Interviewer: The target is a YCII-related domain-containing protein from leotiomyceta, with this sequence: MTRRNMATASPKKEWFCILPDKPNVLELRSKAKQGHYEGVGPLVAAGKLVAGGAMFESHPVEGEPALFKGSMIVYTGENVEEVRRIINNDTYAKSGVWDLEKAQIIPYVSAVREPMA

The starting minibinder is: GKKMSELELHQLMRILIRAARHAGDPAVREEAAELFPELVPLIDSEDREELEDITRRIDAVGAKL

This is the structural model for those sequences.
């Protein structure tokens, strides 16, 4: 069985990422959405994406246009270079939806993460 | 037809991701993993029957959790 050492099995390093949209990208974001979500499944399966969602100017209301501000995603990775590579490979990065100059990649430790019903 | 809303999409994604990562039964985990790539091309669909069908199938996975 796995040997235990004085440092317990290290939890994955989490990175809180704030990924703002560029201005005036709603149409571009819509076109890139399928590619973005194609990438999400494999990242989740590999344990590299553990939380995420869209940010808005205000909470969406049924029947009204959604006014996106960007994405918030918690990735795991050994270092910031790994996380930046994941970000740069996302369709939203490649197509110019995300304003990568304003991206924040912040070392993070979650305290509460409960599934929604 | 009307496309899936952002709220509906995120609700379905939460079910599939939770099931794929956390379901105790490996068959449920596999079912969720197979449904995720089926959902993605339907994000922009306006076909109500397709959307109702995928939603029903994902809800059924959620009921097994």
């Amino acid at each position: 069985m796995t040997r235990r050492n004085m440092a317990t099995a290290s939890p994955k390093k989490e990175w809180f990422c704030i990924l703002p949209d560029k201005p005036n990208v709603l149409e571009l974001r819509s076109k890139a959405k399928q590619g973005h979500y194609e990438g999400v499944g494999p990242l989740v399966a590999a344990g590299k994406l553990v939380a995420g969602g869209a940010m808005f100017e205000s909470h969406p209301v049924e029947g009204e246009p959604a006014l996106f501000k960007g994405s918030m995603i918690v990735y795991t990775g050994e270092n910031v270079e790994e996380v930046r590579r994941i970000i740069n490979n996302d369709t939203y990065a490649k197509s110019g939806v995300w304003d990568l100059e304003k991206a924040q990649i912040i070392p993070y430790v979650s305290a509460v993460r409960e599934p929604m019903a | 037809g009307k496309k899936m809303s952002e709220l509906e999409l995120h609700q379905l994604m939460r079910i599939l991701i939770r099931a794929a990562r956390h379901a105790g039964d490996p068959a449920v985990r596999e079912e969720a993993a197979e449904l995720f790539p089926e959902l993605v091309p339907l994000i922009d669909s306006e076909d109500r029957e397709e959307l109702e069908d995928i939603t029903r199938r994902i809800d059924a996975v959620g009921a097994k959790l």

The structures and binding effects discussed here, however plausible, are computed and not measured.

The first step combines K2H, E6S and I43L in the binder. What happens?

Designer: Binder Glu6 forms a salt bridge with target Lys33 and rests against target Phe68, Ile43 contacts target Lys33 and Tyr37, and Lys2 grazes target Glu62. The combination is strongly disfavored by the calculation. No reliable binding pose emerges. Losing the salt bridge may contribute, but the three effects cannot be separated.

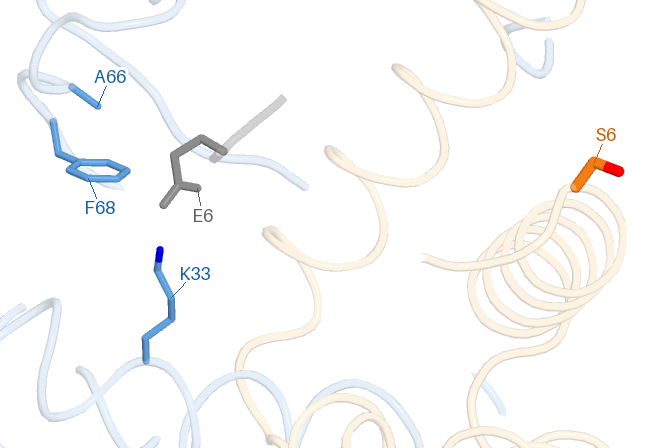
E6S overlaid on the parent's pose near target Lys33 and Phe68, with the old side chain gray, the new one orange and target residues blue. Only one of the repeated predictions is pictured each time, with dashes for its possible hydrogen bonds; the description keeps to bonds found in a majority of the models.

Interviewer: What about E6M, L7R and F36E?

Designer: Besides Glu6, this replaces Leu7, which brushes target Pro60, and Phe36, which lies against target Val40 and Gly41. It is expected to reduce affinity greatly. The binder's placement becomes uncertain, perhaps because a charge pair disappears while two nonpolar side chains become charged.

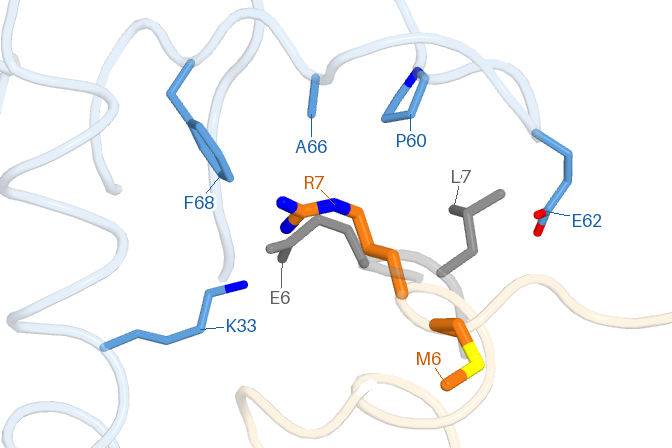
E6M and L7R overlaid on the parent's pose, near target Lys33, Pro60, Glu62 and Phe68.

Interviewer: And M13F alone?

Designer: Met13, on the binder's first helix, leans on target Tyr37. The mutation is computed to be neutral, so it is not kept. Phenylalanine meets the same tyrosine, while binder His10 loses its hydrogen bond to it. The ring apparently offers no net advantage here.

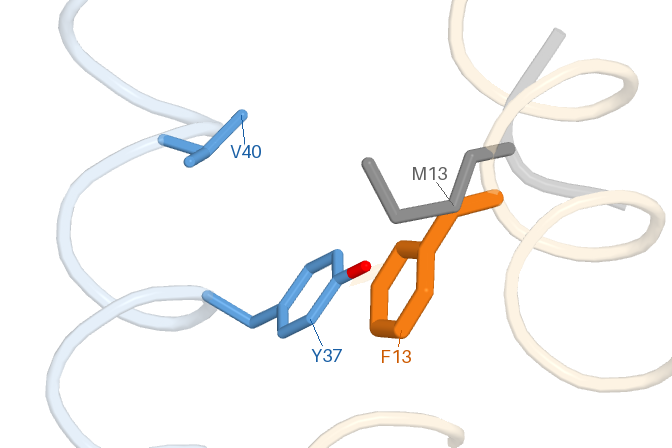
M13F beside target Tyr37 and Val40.

Interviewer: How does V40H fare?

Designer: The binder's Val40, on its second helix, sits against target Tyr37 and Glu38. Histidine is disfavored by the calculation. There is no dependable pose to inspect, but a larger, polar ring may fit poorly where a compact hydrophobic group sits.

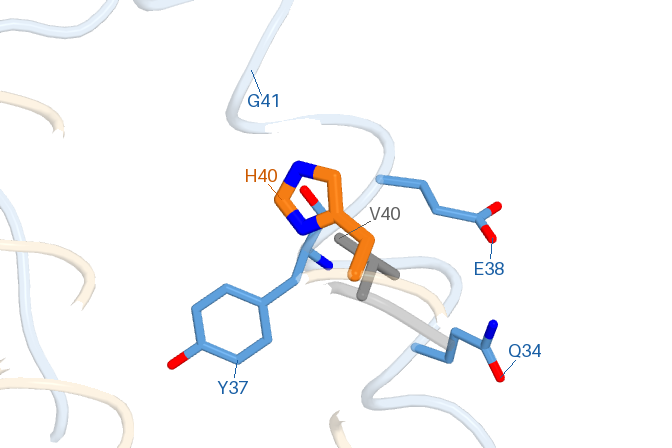
V40H among target Gln34, Tyr37, Glu38 and Gly41.

Interviewer: And V40R at the same position?

Designer: This replaces the same valine against target Tyr37 and Glu38, and is computed to be very unfavorable. The complex is again poorly defined. Arginine could in principle pair with the glutamate, but its length probably counts against it.

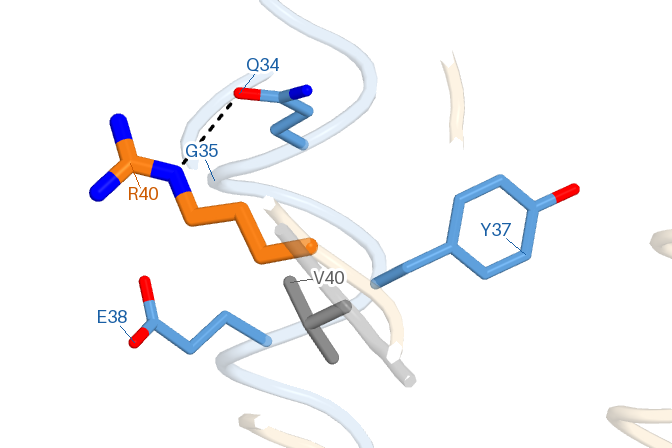
V40R with target Gln34, Gly35, Tyr37 and Glu38.

Interviewer: What does F36L do?

Designer: Binder Phe36 covers target Val40 and Gly41. Leucine is expected to leave affinity about the same, and the parent sequence stays. It retains only the Gly41 contact, while binder His10 picks up target Ala54. A smaller hydrophobic side chain seems tolerable.

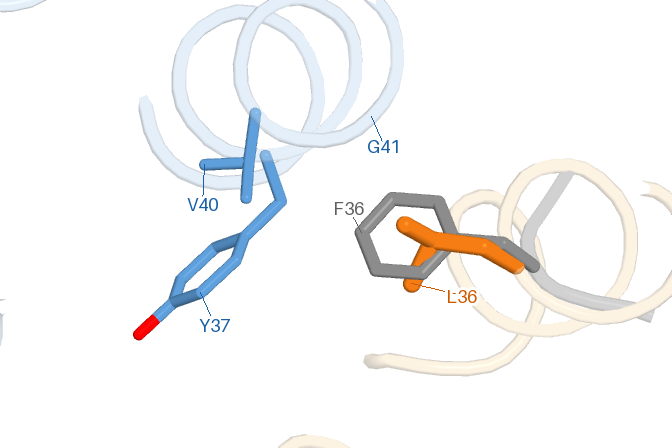
F36L facing target Tyr37, Val40 and Gly41.

Interviewer: What comes of I17A?

Designer: Ile17, on the binder's first helix, presses against target Val44. Alanine is strongly favored by the calculation, and this variant becomes the parent sequence. Ala17 hardly reaches Val44, but binder Phe36 now contacts it, and binder Asp44 settles against target Gln34. The branched isoleucine may have been keeping the surfaces from fitting closely, so a residue can make a contact and still be a hindrance.

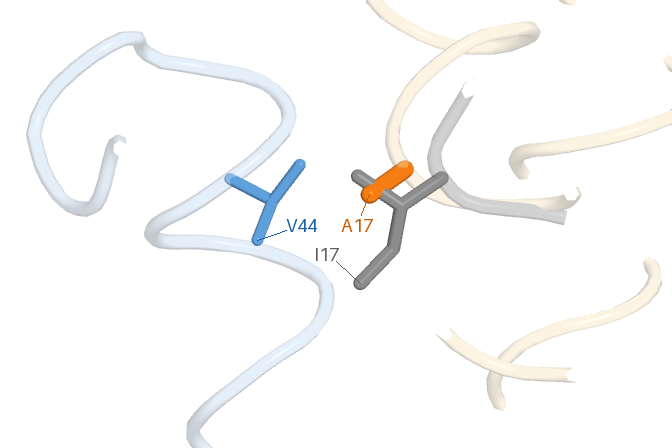
I17A opposite target Val44.

Interviewer: The next step brings E6D, R21Y and V40N. What is the result?

Designer: Binder Glu6 pairs with target Lys33. Arg21 lies along target Val44 and Ala45, hydrogen bonding to the latter's backbone, and binder Val40 touches target Gln34, Tyr37 and Glu38. Together the mutations are expected to reduce affinity sharply. No trustworthy pose remains, plausibly because three separate patches are disturbed at once.

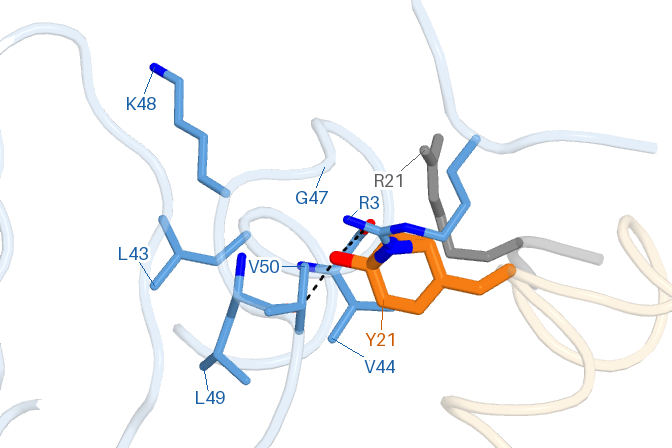
R21Y with target residues including Leu43, Val44, Gly47 and Lys48.

Interviewer: What does M13F do now that Ala17 is present?

Designer: Binder Met13 still rests on target Tyr37. This time the mutation is computed to be unfavorable. The ring reaches target Tyr37 and Val40, and binder Ala17 and Ile43 gain contacts, but binder Asp44 loses both its hydrogen bond and its packing with target Gln34. In this background, the ring may shift the binder at that residue's expense.

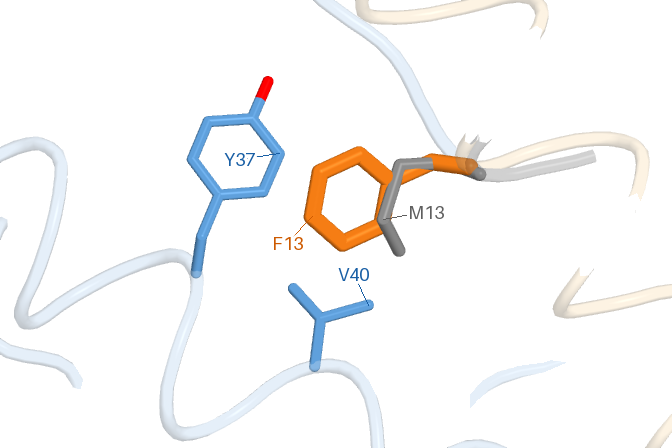
M13F next to target Tyr37 and Val40.

Interviewer: And A20M?

Designer: Ala20, on the binder's first helix, has no lasting contact with the target. The calculation is indifferent to methionine, so alanine stays. Met20 reaches target Val44 and Ala45, but binder Phe36 trades target Val44 for Val40, and binder His10 loses its hydrogen bond to target Tyr37. Gains and losses may cancel.

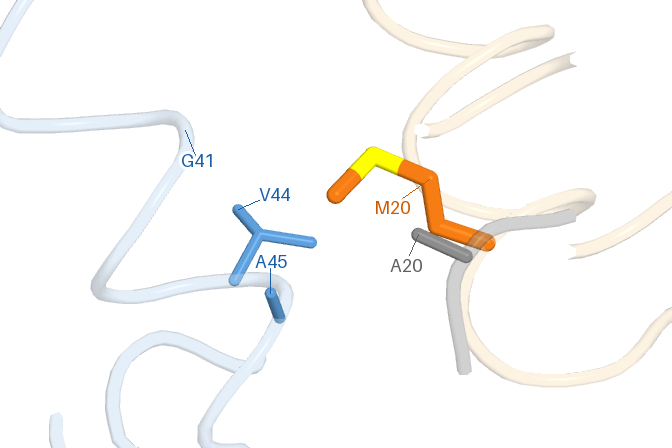
A20M near target Gly41, Val44 and Ala45.

Interviewer: How about Q11L?

Designer: Binder Gln11 also lacks a consistent partner on the target. Leucine is heavily disfavored by the calculation. It finds no partner either. Elsewhere, the bond from binder His10 to target Tyr37 disappears and the second helix's contacts rearrange, but these shifts do not explain so large an effect.

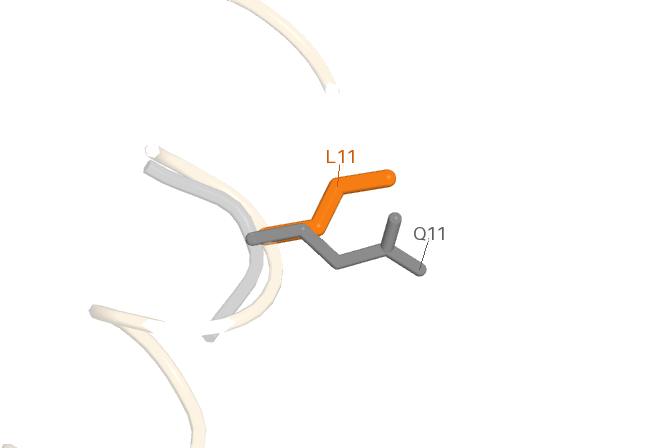
Q11L, with no target residue close enough to be drawn.

Interviewer: What if Q11R, M13F and A20M come together?

Designer: Of the three binder residues, only Met13 steadily touches the target, at Tyr37. The set is expected to enhance affinity, and all three enter the parent sequence. Phe13 keeps that contact, Met20 meets target Val44 and Ala45, and Arg11 has no steady partner. Binder Ser5 gains a hydrogen bond to target Glu62 and Leu7 settles on target Pro60, though some other packing is lost. Neither M13F nor A20M helps alone, but Q11R is never isolated, so the gain could come from arginine or from the combination.

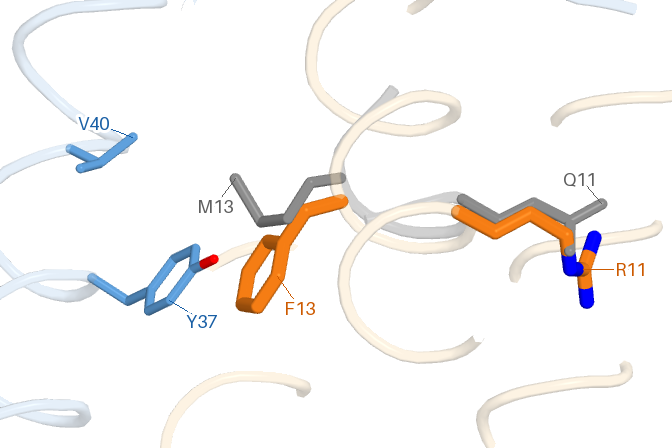
M13F and Q11R, with target Tyr37 and Val40.

Interviewer: What follows from H10D, V40Y and P41Y?

Designer: Binder His10 now contacts target Ala54, binder Val40 sits on target Gln34 and Tyr37, and Pro41 skims that glutamine. This step is computed to be highly unfavorable. The binder cannot be placed with confidence. A carboxylate near a nonpolar patch could be costly, as could two bulky rings in place of small residues.

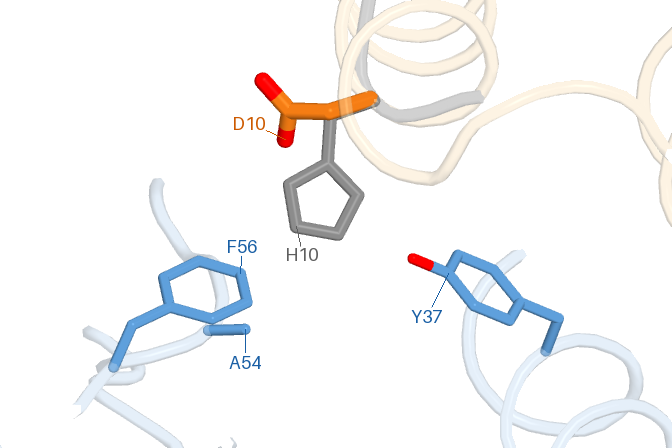
H10D overlaid on the parent's pose, near target Tyr37, Ala54 and Phe56.

Interviewer: And F13L, R14S and F36W?

Designer: Binder Phe13 touches target Tyr37, Arg14 lies against target Met116, and Phe36 covers target Val40 and Gly41. The trio is favored by the calculation and is carried forward. Leu13 holds on to the tyrosine, while Ser14 scarcely reaches the methionine. Trp36 preserves the old packing and adds a hydrogen bond to the backbone of target Tyr37. Tryptophan's ring NH is a donor that phenylalanine lacks, a plausible source of the gain, although no variant isolates it.

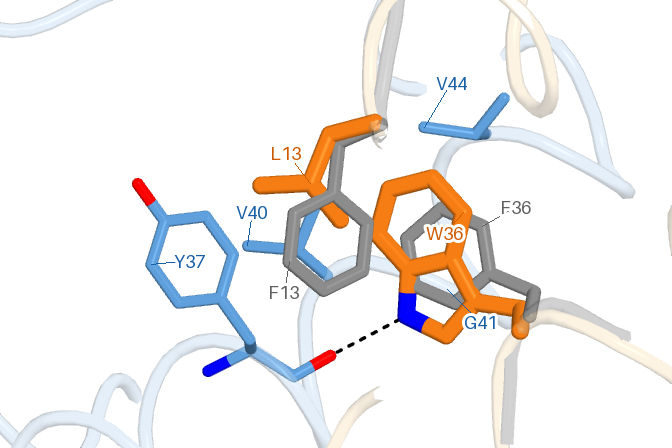
F36W and F13L against target Tyr37, Val40, Gly41 and Val44.

Interviewer: What does P41A change?

Designer: Binder Pro41 makes only glancing contact with target Gln34. Predicted affinity is essentially unchanged, and proline is retained. Alanine is just as peripheral, although binder Asp44 loses its hydrogen bond to that glutamine. The proline ring seems dispensable.

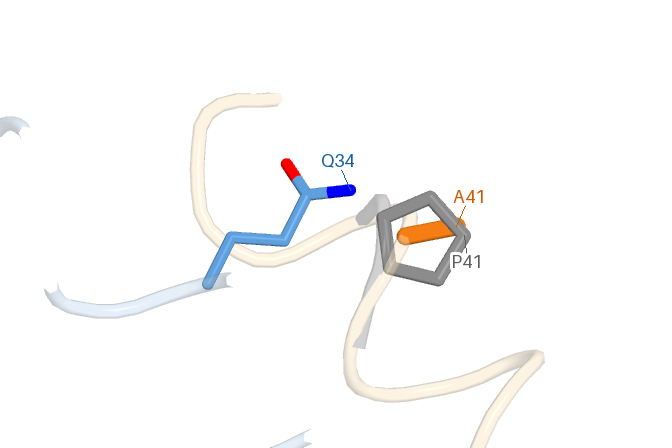
P41A beside target Gln34.

Interviewer: How do E8R, L9F and R21A fare?

Designer: Binder Glu8 has no steady contact, and Leu9 brushes target Lys33 and Tyr37. Arg21 holds target Val44 and Ala45, though it sits near the like charge of target Lys12. The mutations are expected to reduce affinity. Phe9 packs more fully and Arg8 grazes target Glu62, but Ala21 loses touch with the target, and binder His10, Val40 and Ile43 shed contacts. Losing arginine's packing and backbone hydrogen bond may outweigh any relief from repulsion, though the other mutations could share the blame.

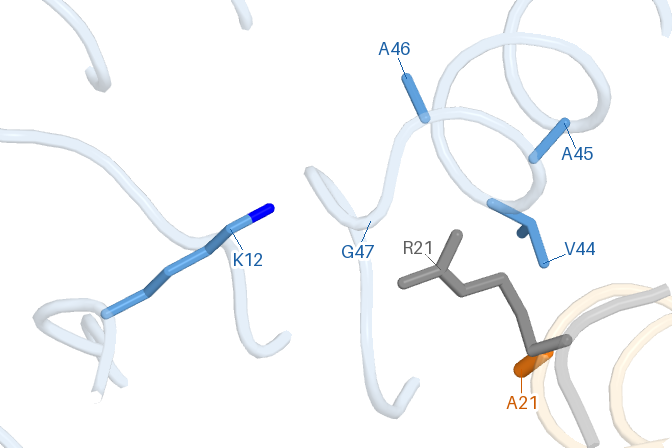
R21A near target Lys12, Val44 and Ala45.

Interviewer: What about V40S?

Designer: Binder Val40 nestles among target Gln34, Tyr37 and Glu38. Serine is computed to be unfavorable. It only skims those three, and the hydrogen bond from binder Asp44 to Gln34 is lost. Taken with histidine and arginine, this suggests a site suited to valine's modest size and nonpolar surface.

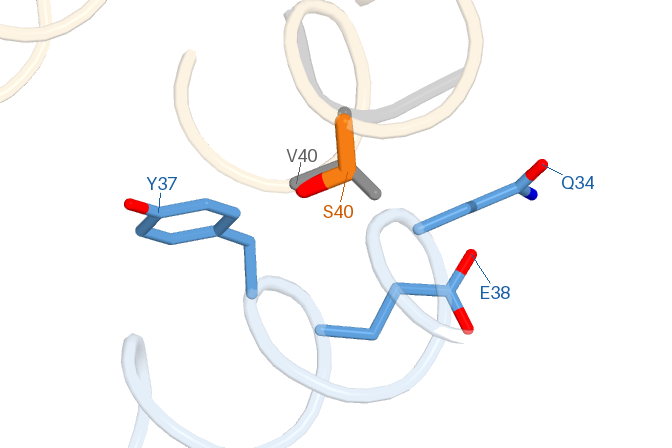
V40S among target Gln34, Tyr37 and Glu38.

Interviewer: And L13F, R18E and P41G?

Designer: Binder Leu13 rests on target Tyr37, Arg18 lightly touches target Pro115 and Met116, and Pro41 brushes target Gln34. The calculation shows no clear preference, so the parent sequence stands. Phe13 and Gly41 keep similar contacts, Glu18 has no steady one, and binder Ile43 gains target Gln34. Probably little changes because the tyrosine stays covered and the other two positions are marginal.

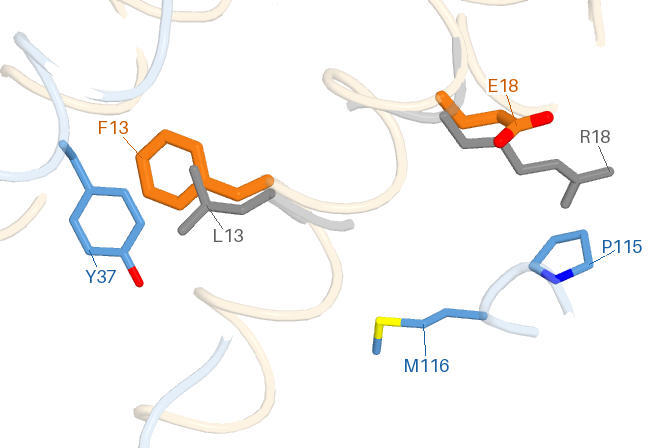
L13F and R18E with target Tyr37, Pro115 and Met116.

Interviewer: Which design comes out best overall?

Designer: The one carrying Q11R, M13L, R14S, I17A, A20M and F36W. It is strongly favored over the start by the calculation, and its interface is confidently predicted. Its sequence is: GKKMSELELHRLLSILARAMRHAGDPAVREEAAELWPELVPLIDSEDREELEDITRRIDAVGAKL

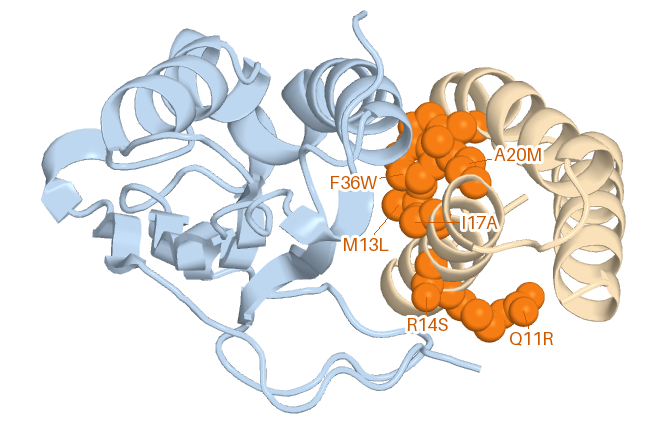
The final complex, with the target pale blue, the binder pale orange and side chains that differ from the start as orange spheres.

Interviewer: What does this target want from a binder?

Designer: The predictions favor well-fitted hydrophobic coverage of the target helix running through Tyr37, Gly41 and Val44. On the binder, that means valine at 40, isoleucine at 43, and a nonpolar residue at 13, where the merit of phenylalanine depends on the background. Position 36 accepts leucine or phenylalanine, and the best design has tryptophan, which also bonds to the target backbone. The clearest single preference is for a small alanine over isoleucine at 17.

Around that core, the favored design pairs binder Glu6 with target Lys33 and makes hydrogen bonds from Ser5 to target Glu62, Arg21 to the backbone of target Ala45, and Asp44 to target Gln34. Binder Leu7, His10 and Met20 add packing. None of these is shown to help individually, but every combination that replaces Glu6, His10 or Arg21 is disfavored.

The predictions leave freedom at binder position 41, and argue against polar or charged replacements at 40, branched bulk at 17 and, for reasons the contacts do not reveal, leucine at 11.